Student: What surface of the target does the binder cover?

Tutor: The target is a methyltransferase from a mine drainage metagenome, possibly just one domain of it. The binder, a nanobody, covers several strands and adjoining loops, with a nonpolar patch flanked by charged side chains. Every structure and binding outcome here is computed, and none is measured.

Student: These are the sequences, each numbered sequentially, without an antibody numbering scheme.

Target: MEGEKEYISLNGRINRFTIYSADLSKCERSAVVLPAARRIEGTADELSYDHAEKPGRFLVMPDPALLMAKLVNSSFDPSVFKVFEKDERRLVLTSDIMPKDPETCESFELISFSSASGIRDELESLKPGKVVPRFSLDPDQYYEYARSLVDPLWVGESVYLFKNGDSIALARKIN

Starting binder: EVQLVESGGGLVQAGGSLRLSCVASGITIGNSVNAWYRQPPGNERDWVATILGEIKYYADSVKGRFTVSRDNAKNTLYLQMNSLEPEDTATYYCWDNVKNIWGQGTLVTVSS

Structure prediction before any mutation:
């Protein structure tokens, strides 16, 4: 049975998938991002972005509802955005222009891009209270790794880590 | 025909309360995602509250003052607005996800 394939996320996680048949179908694909109730409708399209070896001013993670619905290309202009990192579970885009609708993605402003061995000096300077890796790690090691990068006395703004090969981008979240 | 019709708006003094209603016809809202938005004069439409089943979400600017609810027997969505401030002045709209439709809006004016 063909019909609209709707993906709903809640707080950045897939919540439900629904197929609407003929009379209820409004489009081929839809993404609904909750709690702010952003609904995006369109036609499924495969990712067609160029790859970036270096990040631009911004790093952007589209909401998983957009990823599952295959609405990323129509929501994030491929002439503006490039793929910084992609794996089975996540997509990180980069650009020099802010995304148009911040409710459909997480957005981050680049602080620095350096070797993995060089990030400790950057973190010593920033003194973040929390470090959040946004790349794949063994689940058993995730929290130990993140905690190993900070001093308990540090109270600075949280810093997010994005990996590209042997390099790491440090960024701050901007919503 | 599928419609959402808001009512209950009006003029109220700061600190006052209003209850908005959104009556749905031609659709059943009980299992849908529903939301309230508002459009202040001269500004874009802002999200106010969302209800999904029994779970309710609020924008920070209204949290603790506004309550969204649904009466499935009456096919009606509500927004209870307490401790109103002049910044709450706006046209309030209800929204239904299944049909992706909006109501016509109801104007709320909060005087100082």
């Amino acid at each position: 049975m063909e019909g609209e394939k709707e993906y709903i996320s809640l707080n950045g996680r897939i919540n439900r998938f629904t197929i609407y048949s003929a009379d209820l179908s409004k489009c081929e694909r839809s993404a609904v991002v909750l709690p702010a109730a952003r609904r995006i409708e369109g036609t499924a399209d495969e990712l067609s972005y160029d790859h970036a070896e270096k990040p631009g001013r911004f790093l952007v993670m589209p909401d998983p509802a957009l990823l599952m619905a295959k609405l990323v290309n129509s929501s994030f202009d491929p002439s503006v955005f490039k793929v910084f990192e992609k794996d089975e579970r996540r997509l990180v885009l980069t650009s020099d222009i802010m995304p148009k609708d911040p409710e459909t993605c997480e957005s981050f402003e680049l602080i620095s891009f350096s070797s993995a061995s060089g990030i400790r000096d950057e973190l010593e300077s920033l003194k973040p209270g929390k470090v959040v890796p946004r790349f794949s790690l063994d689940p058993d090691q995730y929290y130990e790794y993140a905690r190993s990068l900070v001093d308990p006395l540090w109270v600075g703004e949280s810093v997010y880590l994005f990996k590209n090969g042997d390099s790491i981008a440090l960024a701050r979240k901007i919503n | 025909e599928v419609q959402l019709v808001e009512s209950g708006g009006g003029l109220v003094q700061a600190g006052g309360s209003l209850r908005l209603s959104c009556v749905a016809s031609g659709i059943t809202i009980g299992n849908s995602v529903n939301a309230w938005y508002r459009q202040p004069p001269g500004n874009e439409r802002d999200w106010v509250a969302t209800i999904l089943g029994e779970i309710k979400y609020y924008a920070d600017s209204v949290k603790g003052r506004f309550t969204v609810s649904r009466d499935n027997a009456k096919n009606t969505l509500y927004l209870q607005m307490n401790s109103l401030e002049p910044e709450d002045t706006a046209t309030y709209y209800c929204w239904d996800n299944v049909k992706n439709i909006w109501g016509q809006g109801t104007l709320v004016t909060v005087s100082s």

Step one mutates the binder's alanine 35 to phenylalanine. Is it expected to keep, gain or lose binding?

Tutor: Likely to lose binding. Ala35, in the CDR1 loop, only grazes the target's Ala37, and the variant has no reliable predicted placement. There may be too little room for a ring.

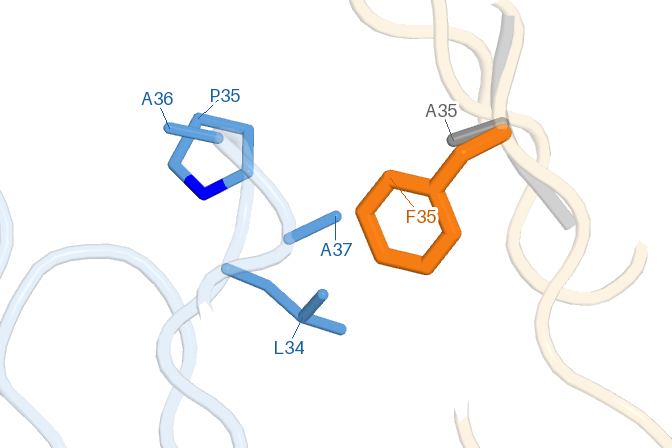
Alanine 35 to phenylalanine near the target's Pro35 and Ala37, with the old side chain gray, the new one orange and target residues blue. These views use one predicted model apiece and draw its polar contacts as dashes; a bond that most other predictions lack is treated as absent in the text.

Student: After asparagine 31 to arginine, leucine 52 to phenylalanine, tyrosine 57 to phenylalanine and asparagine 97 to tryptophan, does it bind more or less avidly?

Tutor: Less avidly, the prediction suggests. Asn97, in CDR3, hydrogen-bonds to the target's Glu6 and Arg39 and rests against its Val32. Tryptophan may crowd that spot, but with four mutations and no dependable complex, the cause stays open.

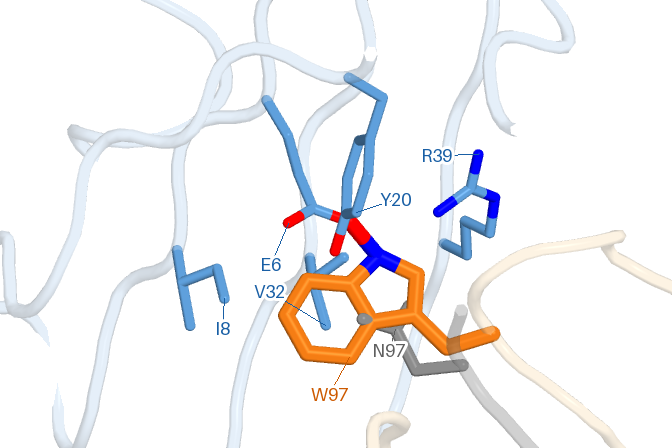
Asparagine 97 to tryptophan, with the target's Glu6, Val32 and Arg39.

Student: Is binding preserved with tyrosine 57 to methionine?

Tutor: No, it's predicted to be reduced. Tyr57, in CDR2, lies against the target's Leu10 and Pro35, whereas the variant cannot be placed confidently. Aromatic rings stack well on proline, and a flexible chain may be a poor substitute.

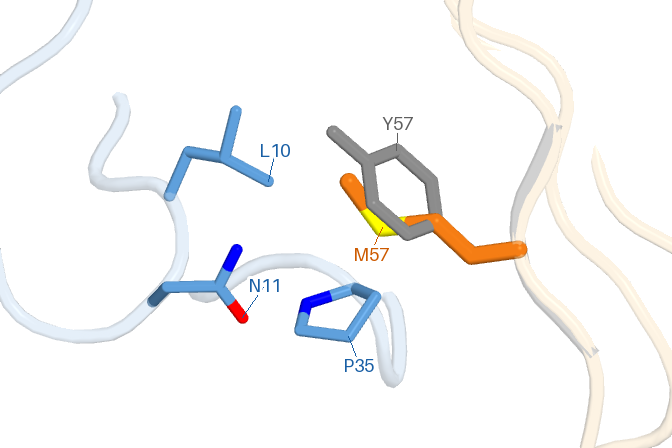
Tyrosine 57 to methionine, with the target's Leu10 and Pro35.

Student: Does valine 33 to tyrosine strengthen, weaken or preserve binding?

Tutor: Weakens it, by this estimate. Val33, in CDR1, makes a nonpolar contact with the target's Leu34. The variant's position is uncertain, perhaps because tyrosine is too bulky there.

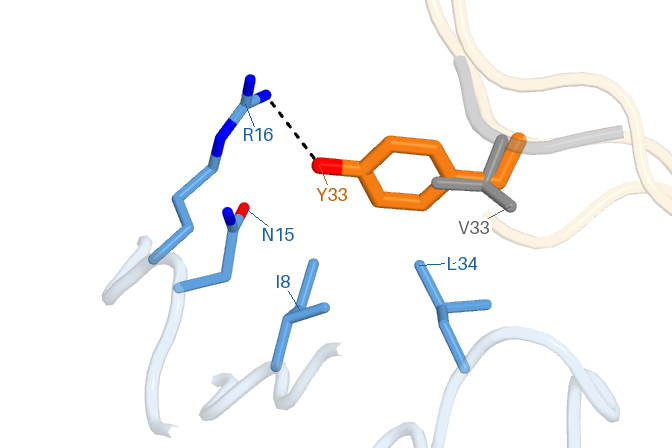
Valine 33 to tyrosine, with the target's Ile8, Arg16 and Leu34.

Student: After leucine 52 to proline, does the binder attach better?

Tutor: No, it's modelled to attach less well. Leu52, in CDR2, only brushes the target's Asn15, Arg16 and Leu34, so contacts hardly explain why no clear complex emerges. Proline restricts the backbone and might distort the loop.

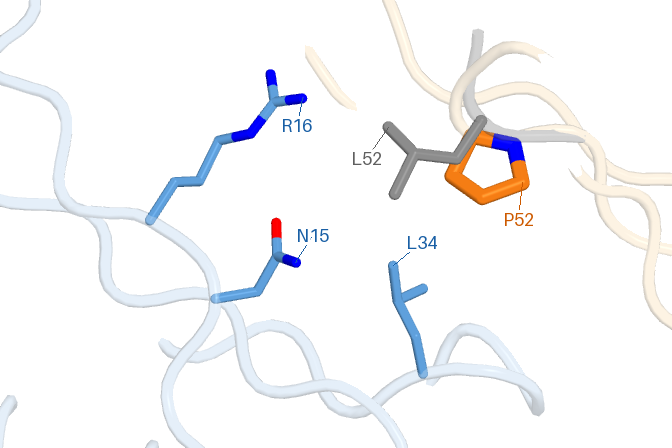
Leucine 52 to proline, with the target's Asn15, Arg16 and Leu34.

Student: Should asparagine 100 to tyrosine keep, gain or lose binding?

Tutor: Likely to lose it. Asn100, in CDR3, leans on the target's Arg39 and hydrogen-bonds to its Glu41. The variant finds no convincing fit, so a compact polar group may suit this charged spot better.

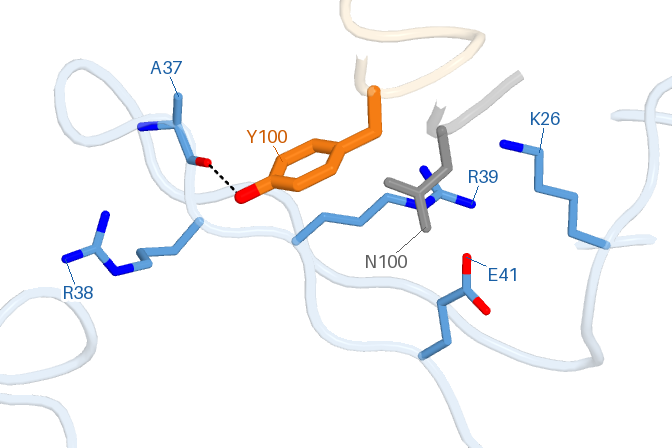
Asparagine 100 to tyrosine, with the target's Arg39 and Glu41.

Student: With tyrosine 57 to valine, tryptophan 95 to lysine, asparagine 97 to tyrosine and valine 98 to threonine, is binding more or less avid?

Tutor: Less avid, it seems from the model, which cannot settle on an arrangement. Trp95, in CDR3, covers the target's Ala37 and Arg39, and lysine would bring like charges together. Tyr57's ring goes too, so no single mutation can be blamed.

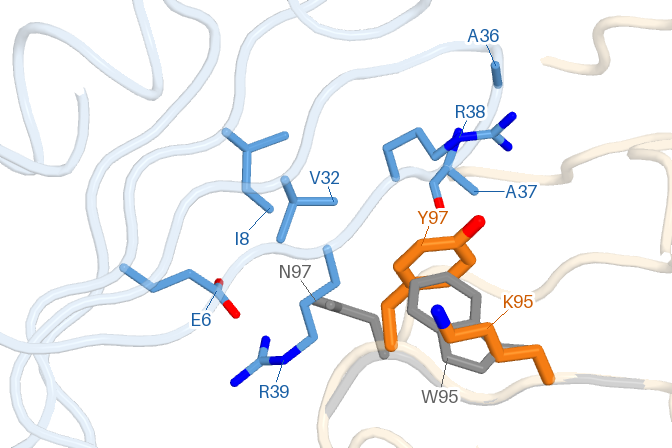
Asparagine 97 to tyrosine and tryptophan 95 to lysine, with the target's Glu6, Val32, Ala37 and Arg39.

Student: Is binding preserved after threonine 50 to lysine, leucine 52 to methionine, tyrosine 57 to glutamate and asparagine 100 to aspartate?

Tutor: No, predicted binding drops, and the placement is unreliable. Thr50, in CDR2, hydrogen-bonds to the backbone of the target's Pro35, which a long lysine may not manage. Glu57 would face nonpolar residues, and Asp100 the target's acidic Glu41. Any of these could contribute.

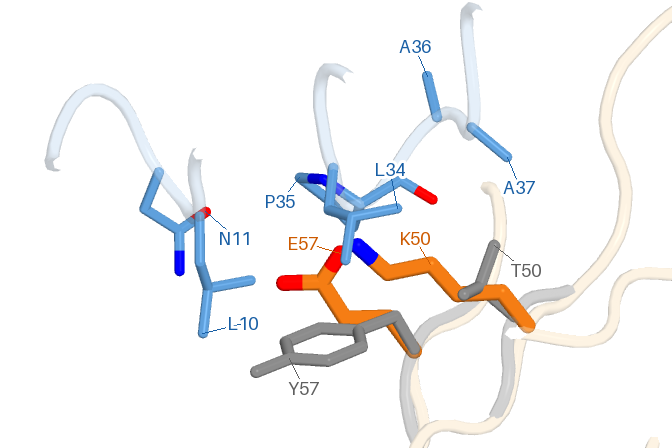
Tyrosine 57 to glutamate and threonine 50 to lysine, with the target's Leu10, Leu34 and Pro35.

Student: What is your estimate for valine 33 to serine, tryptophan 95 to tyrosine, valine 98 to isoleucine and lysine 99 to arginine?

Tutor: Weaker binding, by this estimate, with no trustworthy complex. Ser33 offers less nonpolar surface to the target's Leu34, and Tyr95 less cover for its Ala37 and Arg39. Val98 and Lys99 have only marginal contacts to lose, though the effects cannot be separated.

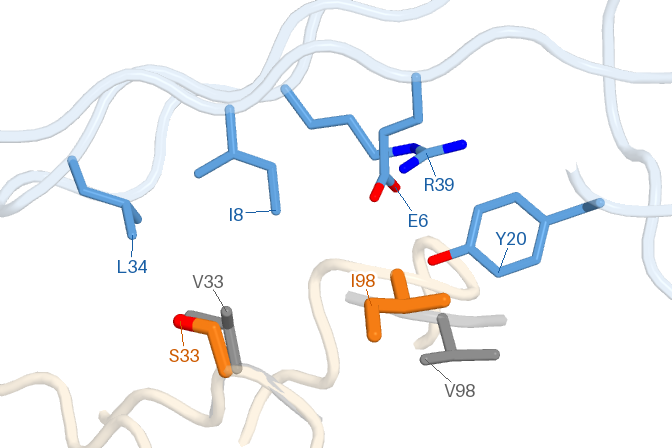
Valine 98 to isoleucine and valine 33 to serine, with the target's Glu6, Tyr20 and Leu34.

Student: After asparagine 34 to methionine, does it attach better?

Tutor: Yes, far better in the prediction, and this becomes the best design so far. Neither residue at this CDR1 position makes steady contact with the target, although Val98 gains a backbone hydrogen bond to the target's Lys26. Direct contacts don't explain the gain; methionine may pack within the nanobody and steady its loops.

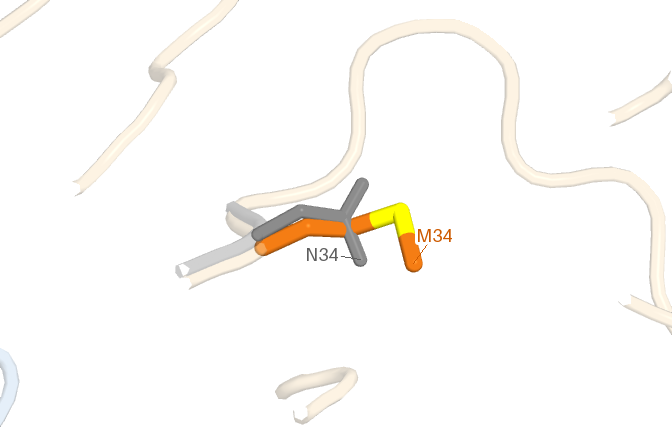
Asparagine 34 to methionine, with no target residue near enough to be drawn.

Student: On the Met34 design, what is expected from alanine 35 to leucine, leucine 52 to glutamine, tryptophan 95 to valine and asparagine 97 to glutamate?

Tutor: Likely a large loss of binding, with no clear placement. Val95 gives up the broad ring over the target's Ala37 and Arg39, Glu97 could repel its Glu6, and Leu35 might be crowded. Which matters most is unresolved.

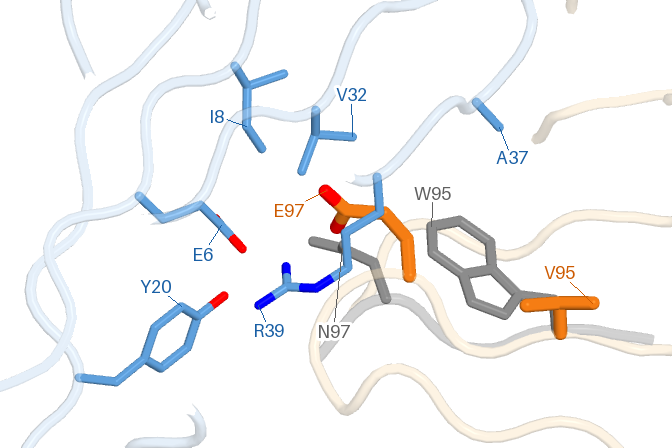
Asparagine 97 to glutamate and tryptophan 95 to valine, with the target's Glu6, Ala37 and Arg39.

Student: After lysine 99 to glutamine, does it bind more or less avidly?

Tutor: Less avidly, as computed. Lys99, in CDR3, just skims the target's Asp23, Leu24 and Lys26. Glutamine hydrogen-bonds to that Lys26, but Val98's backbone bond to it disappears. The exchange is apparently unfavorable, so a new bond needs weighing against losses nearby.

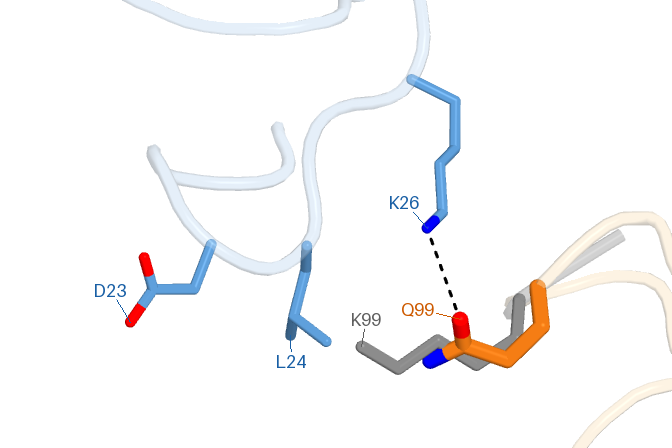
Lysine 99 to glutamine, with the target's Asp23, Leu24 and Lys26.

Student: Is binding preserved with asparagine 97 to threonine?

Tutor: No, it's predicted to be greatly reduced, and the complex becomes uncertain. Threonine may be too short for Asn97's bonds to the target's Glu6 and Arg39, while offering too little nonpolar surface to its Val32 to compensate.

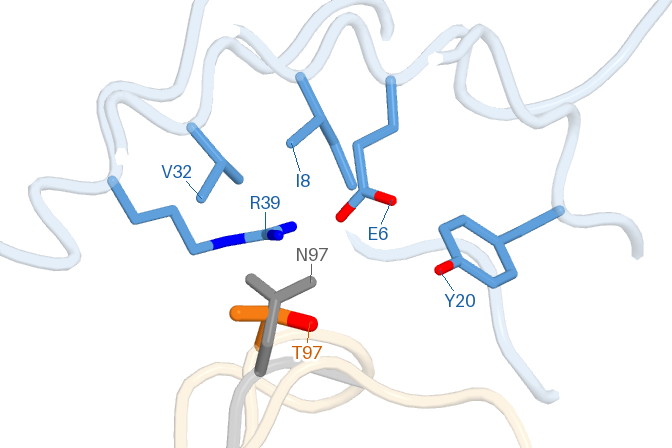
Asparagine 97 to threonine, with the target's Glu6, Val32 and Arg39.

Student: Do alanine 35 to arginine, threonine 50 to aspartate, asparagine 97 to phenylalanine and lysine 99 to arginine strengthen, weaken or preserve binding?

Tutor: Together they weaken it sharply, by this estimate, leaving no credible arrangement. Arg35 and Phe97 both add bulk, and Asp50 lacks the hydroxyl that can donate a bond to the target's Pro35 backbone. These are suspects only.

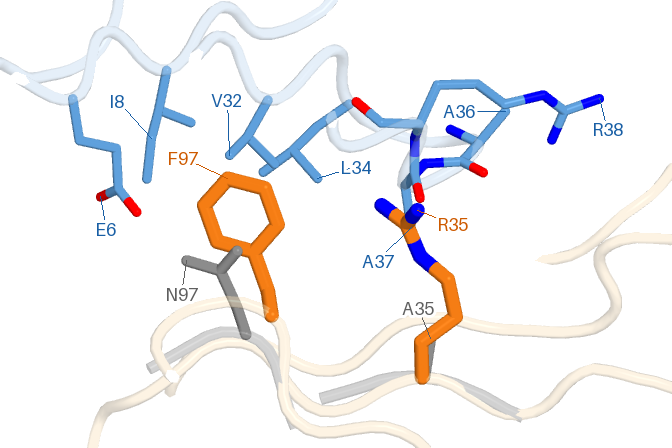
Asparagine 97 to phenylalanine and alanine 35 to arginine, with the target's Glu6, Val32 and Ala37.

Student: After tyrosine 57 to isoleucine, does it attach better?

Tutor: No, it's modelled to attach far less well. Isoleucine keeps contact with the target's Leu10 but loses Pro35, and the binder shifts. The framework's Trp47 loses its bond to the target's Pro35 backbone and its contact with Ala36. The binder's Tyr37 trades a bond to the target's Ala37 backbone for one to Pro35, while Trp95 picks up the target's Leu34. A ring at 57 seems to help position the whole binder.

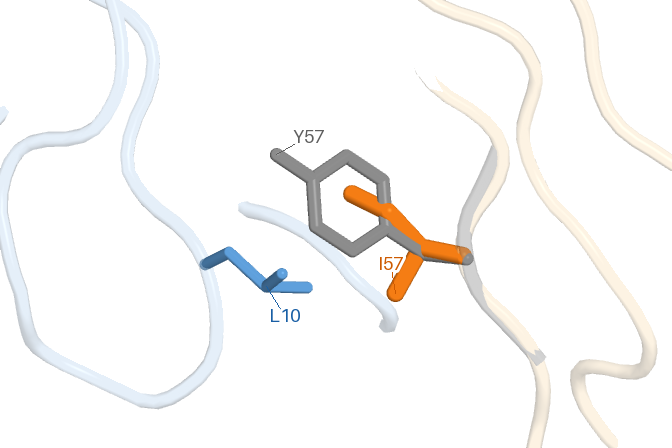
Tyrosine 57 to isoleucine, with the target's Leu10.

Student: Is leucine 52 to aspartate expected to keep, gain or lose binding?

Tutor: Likely to gain binding, making it the best design so far. Leucine only grazes the target's Arg16 and nearby residues, whereas aspartate forms a salt bridge with that arginine. Pairing opposite charges plausibly makes an underused position productive.

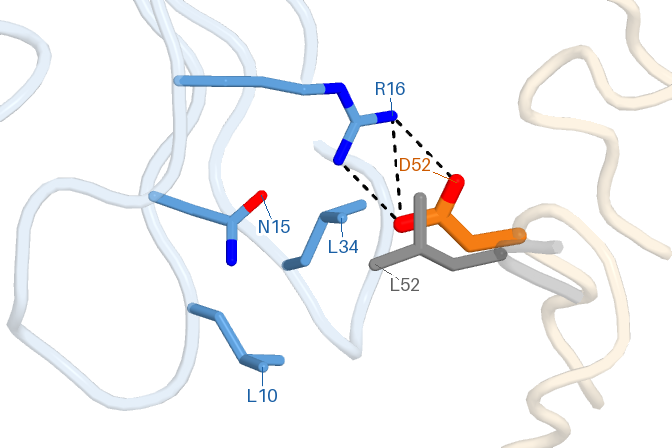
Leucine 52 to aspartate, with the target's Asn15, Arg16 and Leu34.

Student: With Met34 and Asp52 in place, do valine 33 to leucine, glutamate 54 to serine, tyrosine 57 to tryptophan and asparagine 97 to isoleucine make it bind more or less avidly?

Tutor: More avidly, the prediction suggests, and all four are kept. Leu33 still meets the target's Leu34, and Trp57 spans its Leu10 and Pro35. Position 54 has no steady contact either way. Ile97 gives up the side-chain hydrogen bonds but rests on the target's Val32 and bonds through backbone to its Arg39. Val98 gains contact with the target's Glu6 and another backbone bond to Arg39. Better packing may offset the lost bonds, but the credit belongs to the group.

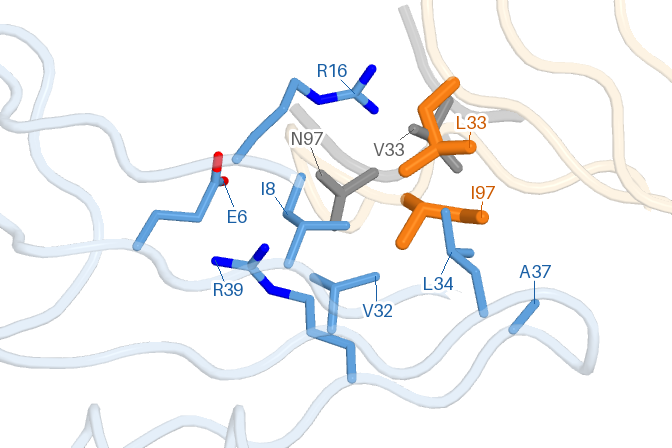
Asparagine 97 to isoleucine and valine 33 to leucine, with the target's Glu6, Val32, Leu34 and Arg39.

Student: Which design is best overall?

Tutor: That last one, carrying Leu33, Met34, Asp52, Ser54, Trp57 and Ile97. It is predicted to bind far better than the start, with a confidently modelled interface.

Final binder: EVQLVESGGGLVQAGGSLRLSCVASGITIGNSLMAWYRQPPGNERDWVATIDGSIKWYADSVKGRFTVSRDNAKNTLYLQMNSLEPEDTATYYCWDIVKNIWGQGTLVTVSS

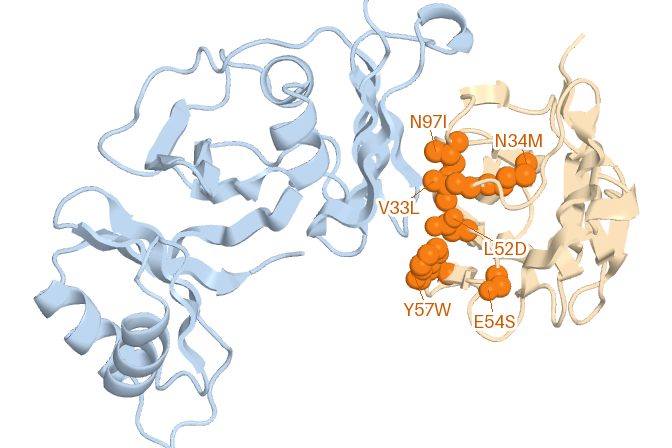
The final complex, with the target pale blue, the binder pale orange and side chains that differ from the start as orange spheres.

Student: So what does this target want from a binder?

Tutor: The predictions favor nonpolar cover for its Leu10, Val32, Leu34 and Pro35: a large aromatic at binder position 57, and aliphatic side chains at 33 and 97, though those final choices appear only together. They favor keeping the binder's Tyr37 and Thr50 bonded to the target's backbone from Pro35 to Ala37, with Trp47 packed alongside and Trp95 over the target's Ala37 and Arg39.

Among the target's charges, Arg16 suits aspartate at 52, Glu41 suits asparagine at 100, and Arg39 takes backbone bonds from 97 and 98. Methionine at 34 is strongly favored, apparently indirectly.

The predictions argue against bulky rings at 33, 35 and 100, proline at 52, nonaromatic residues at 57, threonine at 97 and glutamine at 99.